The target is a nuclear transport factor 2 family protein from Actinomycetota. Its binding site spans helices, strands and loops, mixing aromatic and aliphatic side chains with polar groups and exposed backbone.

Target sequence: MSVHDDLLELERAAWKAFSSDGDSAAAFYEQVLARHVLMLLPGGLVIDDRAQIVDSMRGAPWTSFELSNERVLQLTEGSAVGAYQATARRGKSDYTALFNSTYVREGDSWRLAVHQQTPV

Starting binder sequence: EPGLFEGVRAAKKAGKSPRPELREFFAEYFGSPDADEDIEELEELLAGAENDREIKIALFSYLFRA

Computed backbone of the complex, before any changes:
């Protein structure tokens, strides 16, 4: 599997988890978060605590989502960025943003170290 | 111009509803002609939030869970 396929597989698995119950989403992030993590989210939201991030995954699921324009930029042997646009829907609302998920290698696994969303 | 988090935080500390801050955010960033239902849901989550950590969880879990 290429780094491209590995990162996008991880991102798609995350979105499936976010479209299911909160325990599944929390369990997924417990496994995928790097040792050190930073979330930069719209509205001035900055989160760098693993437990807080996992707790945030127990929210209401998206009813649908679509990813597009996926790309991967490998920065080093042990660091790579998955980026894409996603539109996610819940009830009557939708949310469209550009997503940046920066993974680092910890042992033999890619782990999510930085996550950033830029609303469109 | 404080962002959503600081706006909500300030409103709660002042004992005021964060509804104006939520409405502004949804108008700017969410494609929804009718955001009242989302705002009511988020207000309920925020009403139970007693500190910055809980405010961030409410906002992240409802708006940006991804």
């Amino acid at each position: 599997m290429s780094v491209h396929d590995d990162l996008l597989e991880l991102e798609r698995a995350a979105w499936k988890a976010f479209s299911s119950d909160g325990d599944s989403a929390a369990a997924f992030y417990e496994q995928v978060l790097a040792r050190h993590v930073l979330m930069l989210l719209p509205g001035g939201l900055v989160i760098d605590d693993r437990a807080q991030i996992v707790d945030s995954m127990r929210g209401a699921p998206w009813t649908s989502f679509e990813l597009s324009n996926e790309r991967v930029l490998q920065l080093t042997e042990g660091s790579a960025v998955g980026a894409y646009q996603a539109t996610a829907r819940r009830g009557k609302s939708d949310y469209t943003a550009l997503f940046n998920s920066t993974y680092v290698r910890e042992g033999d696994s890619w782990r999510l170290a930085v996550h950033q969303q830029t609303p469109v | 111009e404080p962002g959503l988090f600081e706006g909500v935080r300030a409103a709660k500390k002042a004992g005021k509803s964060p509804r104006p801050e939520l409405r502004e955010f949804f108008a700017e960033y969410f494609g929804s002609p009718d955001a009242d239902e989302d705002i009511e849901e988020l207000e309920e989550l925020l009403a139970g939030a007693e500190n910055d950590r809980e405010i961030k969880i409410a906002l992240f879990s409802y708006l940006f869970r991804a």

The binder is a 66-residue minibinder built around four helices. Each mutant is made from the best design so far, the incumbent, and compared with it. All structures and outcomes here come from computation, not from experiment.

Does K56L improve binding to the target? No, it is predicted to make binding worse. Lys56, in the binder's fourth helix, lies against target Leu45 and Ile47 and hydrogen-bonds to the backbone of Val46. Leucine keeps the hydrophobic contacts but cannot make that bond, which may explain the loss. The starting design remains the incumbent.

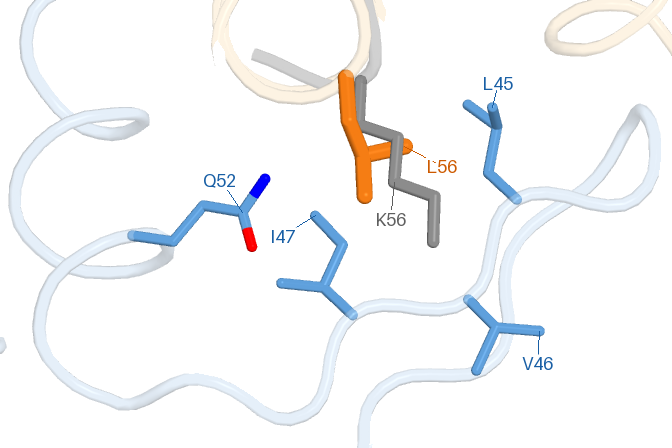
K56L beside target Leu45, Val46 and Ile47, with the old side chain gray, the new one orange and target residues blue. These views use one predicted model apiece and draw its polar contacts as dashes; the text goes by what most predictions agree on, which may be fewer bonds.

Is the K56V+F64V mutant a stronger binder? No, it is predicted to be far weaker, and no reliable bound structure emerges. Besides removing the lysine, it shrinks Phe64 in the binder's tail, which had rested against target Leu41, Pro42, Leu45 and Tyr95. Valine probably covers that hydrophobic patch poorly, though either substitution could be responsible.

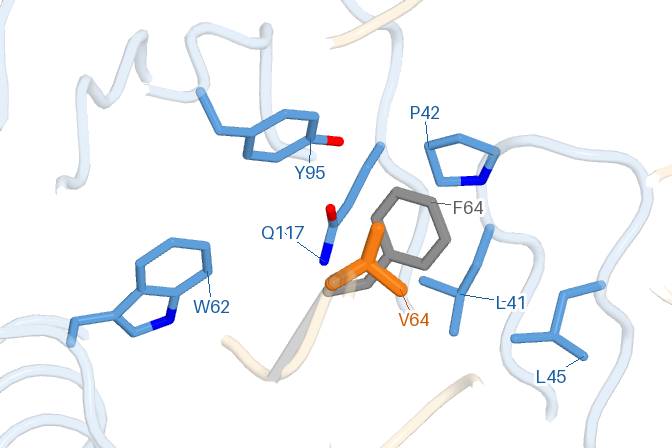
F64V with target Leu41, Pro42, Leu45 and Tyr95.

Which way does F60H+A66S shift affinity? Upward, according to the prediction. In the fourth helix, His60 keeps most of phenylalanine's packing, trades target Met39 for Ile53, and adds a hydrogen bond to target Ser56. At the binder's tip, Ala66 had touched target Trp15, Phe18 and Phe99, with backbone bonds to Tyr29 and His115. Ser66 keeps the Phe18 contact and bonds to His115 and Gln117.

Both substitutions put a polar group beside a polar partner, a plausible source of the gain, though their shares cannot be separated. This mutant becomes the incumbent.

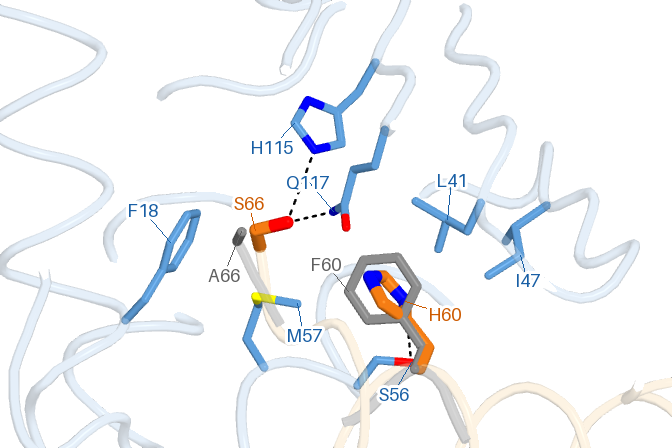
F60H+A66S with target Phe18, Leu41, Ile47, Ser56, Met57, His115 and Gln117.

Could G31R+I57R weaken the interaction? Unlikely; modelled binding stays similar. Arg31, in a binder loop, retains glycine's backbone pairing with target Asp94. In the fourth helix, Arg57 exchanges isoleucine's contact with target Gln52 for a salt bridge to Asp55. However, binder Arg53 gives up its own bridge to Asp55 for one to Asp49, so the charges may mostly be swapping partners. The incumbent stays.

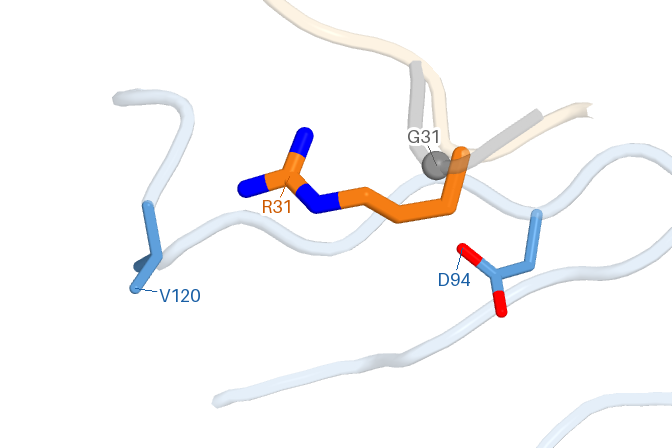
G31R with target Asp94 and Val120.

What would you expect from F5W+L59N? Expect much weaker binding; the prediction finds no convincing placement on the target. Phe5, in the binder's first helix, had touched target Leu45 and paired its backbone with Gly43, while binder Leu59 only grazed Leu45. A bulkier ring or the loss of a hydrophobic helix residue could disturb the binder's own packing, but that is conjecture.

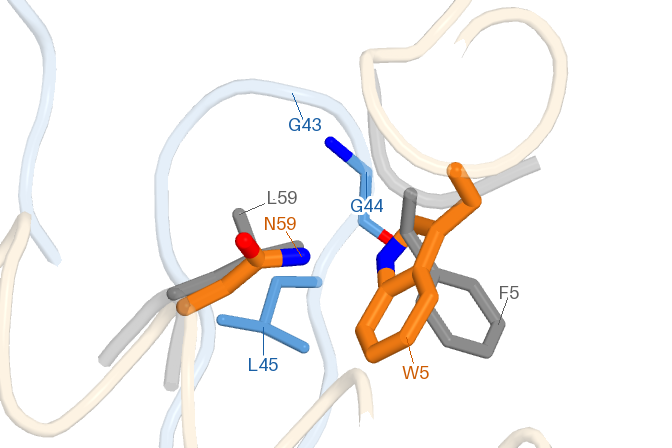
F5W+L59N with target Gly43, Gly44 and Leu45.

If D34E were the only difference from the incumbent, would binding remain the same? Yes, roughly, in the model. Binder Asp34 sits in a loop, just brushing target Lys92, and the longer glutamate reaches it to form a salt bridge. Such bridges often gain little when they compete with water, which may apply here. The substitution is not kept.

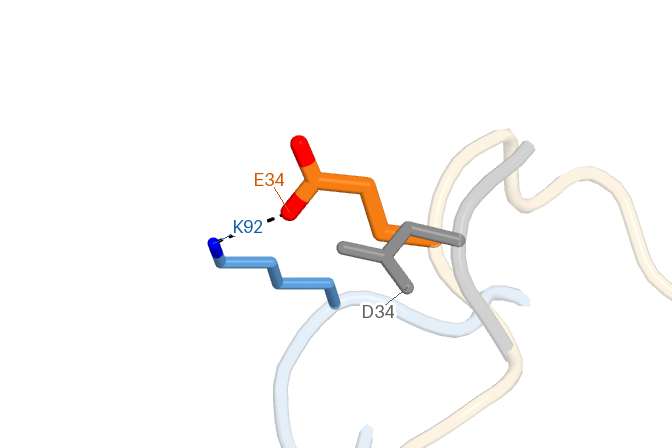
D34E with target Lys92.

Does R65E+S66L improve binding? No, computed binding gets worse. Arg65, in the binder's tail, hydrogen-bonds to the target backbone at Phe18, Ser20, Met57, Gly59 and Ala60. Glutamate loses these bonds, although it gains a salt bridge to target Arg90. Leu66 adds packing on target Trp15 but drops serine's bond to Gln117. Backbone carbonyls need hydrogen-bond donors, so glutamate looks poorly suited, though the leucine may contribute too.

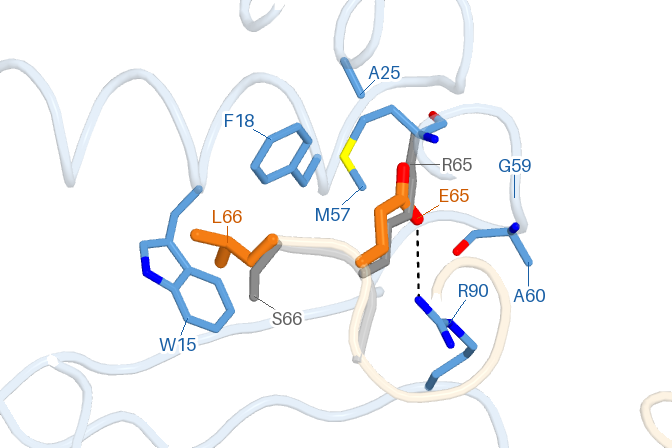
R65E+S66L with target Trp15, Phe18, Met57, Gly59, Ala60 and Arg90.

Is the F5A mutant a stronger binder? No, it is predicted to be weaker. Alanine hardly reaches target Leu45, and the backbone bond to target Gly43 disappears. Since that bond involves no side-chain atoms, a larger residue may help indirectly, by holding the binder's first helix in position.

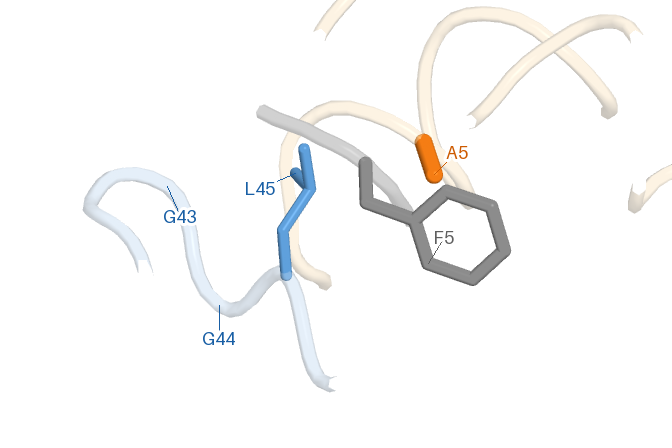
F5A with target Gly43, Gly44 and Leu45.

In which direction does F26Y+D34S move affinity? Sharply downward in the prediction, which yields no trustworthy complex. Phe26, in the binder's second helix, had only skimmed target Ser93, and binder Asp34 was similarly marginal at Lys92. Such faint contacts do not explain so large a drop.

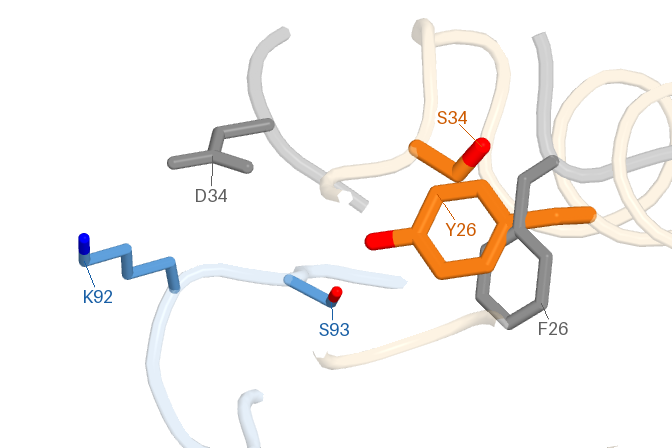
F26Y+D34S laid onto the earlier design's pose, with target Lys92 and Ser93.

Could G31H weaken the interaction? Unlikely; predicted binding is about the same. Like glycine and arginine at this loop position, histidine pairs its backbone with target Asp94, and it makes a further hydrogen bond to that residue. The position appears tolerant, perhaps because its main contact needs no particular side chain. The incumbent holds.

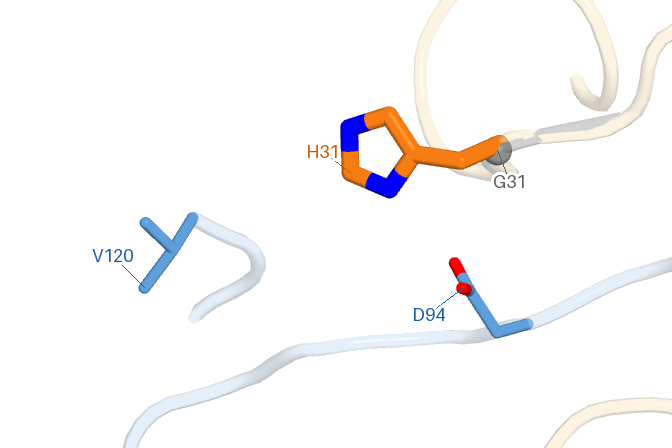
G31H with target Asp94 and Val120.

What should happen with D38N? Expect roughly unchanged binding. Asp38, in the binder's third helix, hydrogen-bonds to target Ser93, whereas asparagine loses that bond and merely brushes target Arg90. The bond seems dispensable, or is offset by small packing gains in the tail. Asp38 stays.

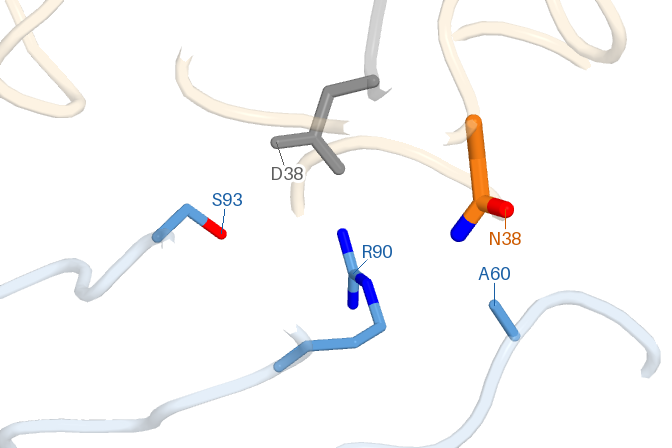
D38N with target Ala60, Arg90 and Ser93.

With L4Y+R65N as the only difference, would binding remain the same? No, it is predicted to fall steeply. Tyr4, in the first helix, preserves leucine's packing and backbone bond with target Gly43. Asn65 keeps bonds to target Ala60 and Trp62 but loses arginine's others, and its binder neighbors loosen too: Phe64 leaves target Leu45 and Gln117, and Ser66 loses its bond to His115. That points toward asparagine being too short, although it is not tested alone.

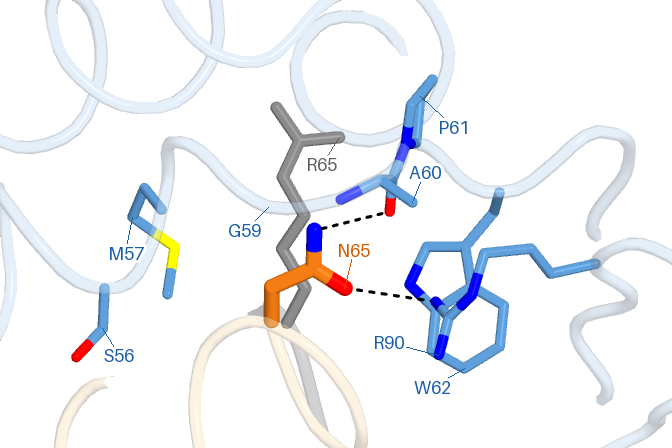
R65N with target Met57, Gly59, Ala60 and Trp62.

Does F25M+R65D improve binding? No, modelled binding is far worse. In the second helix, Met25 fails to maintain phenylalanine's contact with target Pro42. Asp65 retains only packing on target Met57 and a bond from its backbone to Trp62. Short and negatively charged, it is probably a poor match for the carbonyls arginine reached, though the methionine may share the blame.

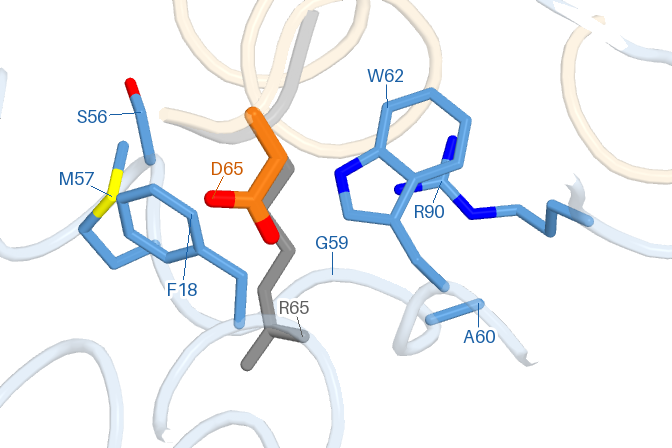
R65D with target Phe18, Met57, Gly59, Ala60 and Trp62.

Is F5M+R53Q a stronger binder? No, the prediction makes it weaker. Met5 reproduces phenylalanine's contacts with target Gly43 and Leu45. Gln53, in the fourth helix, still touches target Gln52 but cannot form arginine's salt bridge with Asp55. The lost charge is a reasonable suspect, yet binder Lys56 also slips off target Leu45, so the cause is uncertain.

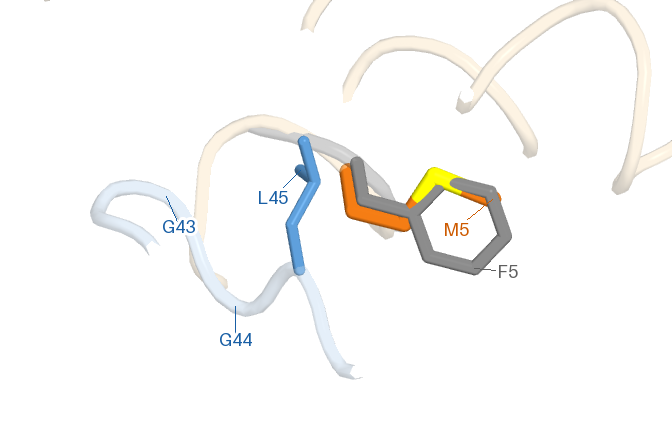
F5M with target Gly43, Gly44 and Leu45.

Which way does F25L+F30Q shift affinity? Neither way; predicted affinity is essentially unchanged. Both positions lie in the second helix. Leu25 loses the contact with target Pro42, which binder Tyr29 picks up, while Gln30 rests on target Tyr95 as phenylalanine did. Neither ring seems indispensable, but the mutant does not displace the incumbent.

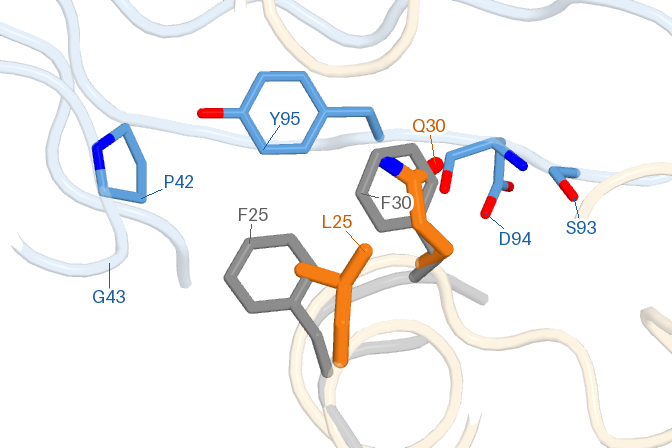
F25L+F30Q with target Pro42, Gly43 and Tyr95.

Could F5Y+Y29I weaken the interaction? Unlikely; it is predicted to strengthen it. Tyr5 keeps the backbone bond to target Gly43, though it no longer packs on Leu45. In the second helix, Ile29 retains tyrosine's contact with target Pro119 and adds one with Tyr95. The branched side chain may fit that hydrophobic surface better, but neither substitution can be credited separately. Both pass into the new incumbent.

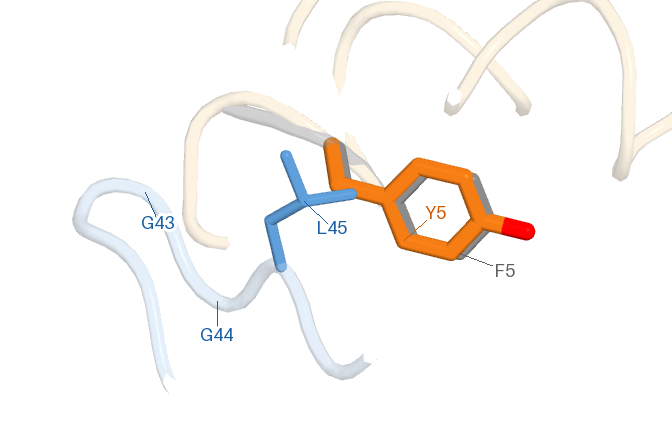
F5Y with target Gly43, Gly44 and Leu45.

What would you expect from R53H+I57Y? Expect weaker binding. His53 hydrogen-bonds to target Gln52 but forfeits arginine's salt bridge with Asp55. Tyr57 extends isoleucine's packing from target Gln52 to Asp55 and Ser56, while binder His60 loses touch with target Met57. As with Gln53, a missing bridge accompanies the decline, although the bulkier tyrosine could also be shifting the helix.

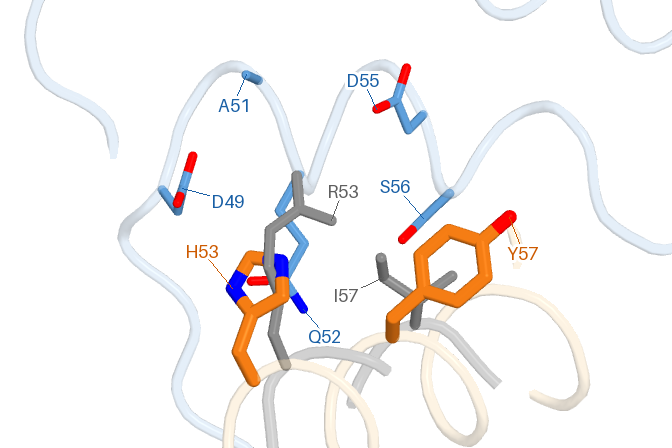
R53H+I57Y with target Gln52, Asp55 and Ser56.

If G3T were the only difference, would binding remain the same? Yes, it is computed to stay about level. Gly3, near the binder's N-terminus, scarcely meets target Gly43, and threonine adds a contact with Gly44. This peripheral touch probably buries too little surface to matter, and the incumbent stands.

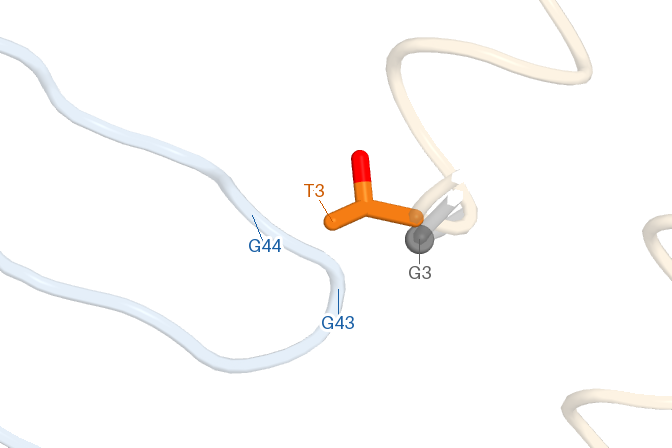
G3T with target Gly43 and Gly44.

Does R65K improve binding? Yes, in the prediction it does. Lysine keeps the bonds to the target backbone at Phe18, Met57, Gly59 and Ala60. It loses the bond to Ser20 and the packing on Gly59 and Ala60, but now lies against Trp62. Unlike glutamate, asparagine or aspartate, it preserves both reach and positive charge, and its compact ammonium group may fit among the carbonyls better than arginine's broad tip. The substitution is kept.

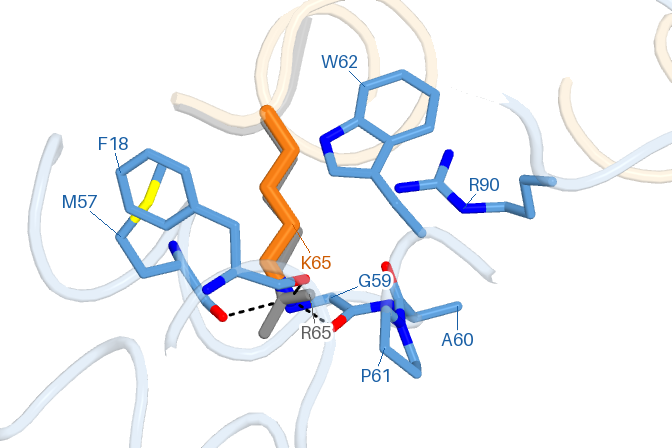
R65K with target Phe18, Met57, Gly59, Ala60 and Trp62.

The best design overall carries F5Y+Y29I+F60H+R65K+A66S. It is predicted to bind far better than the starting design, with a confidently modelled interface.

Final binder sequence: EPGLYEGVRAAKKAGKSPRPELREFFAEIFGSPDADEDIEELEELLAGAENDREIKIALHSYLFKS

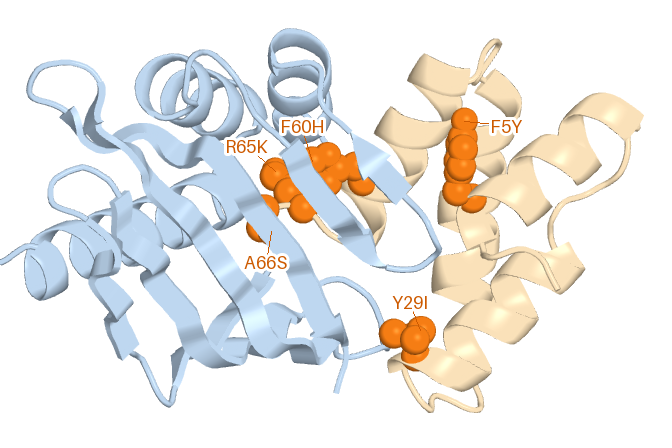
The final complex, with the target pale blue, the binder pale orange and side chains that differ from the start as orange spheres.

The predictions favor a binder anchored by its fourth helix and tail. Position 65 suits a long, positive hydrogen-bond donor, preferably lysine, directed at the target backbone around Phe18 and Met57 to Ala60. Beside it, the favored design keeps Phe64 on the target's hydrophobic Leu41, Pro42, Leu45 and Tyr95 patch. Binder His60 and Ser66, favored as a pair, combine packing with hydrogen bonds, the former to target Ser56 and the latter to His115 and Gln117. Binder Lys56 is worth keeping for its bond to target Val46, and probably Arg53 for its bridge to Asp55.

Further out, the predictions favor binder Tyr5 together with Ile29, the first paired with target Gly43 and the second packed on Tyr95 and Pro119. They argue against alanine at binder position 5, leucine at 56 and, on evidence from paired substitutions, short or acidic residues at 65. Extra contacts from binder positions 3, 31 and 34 bring little predicted benefit.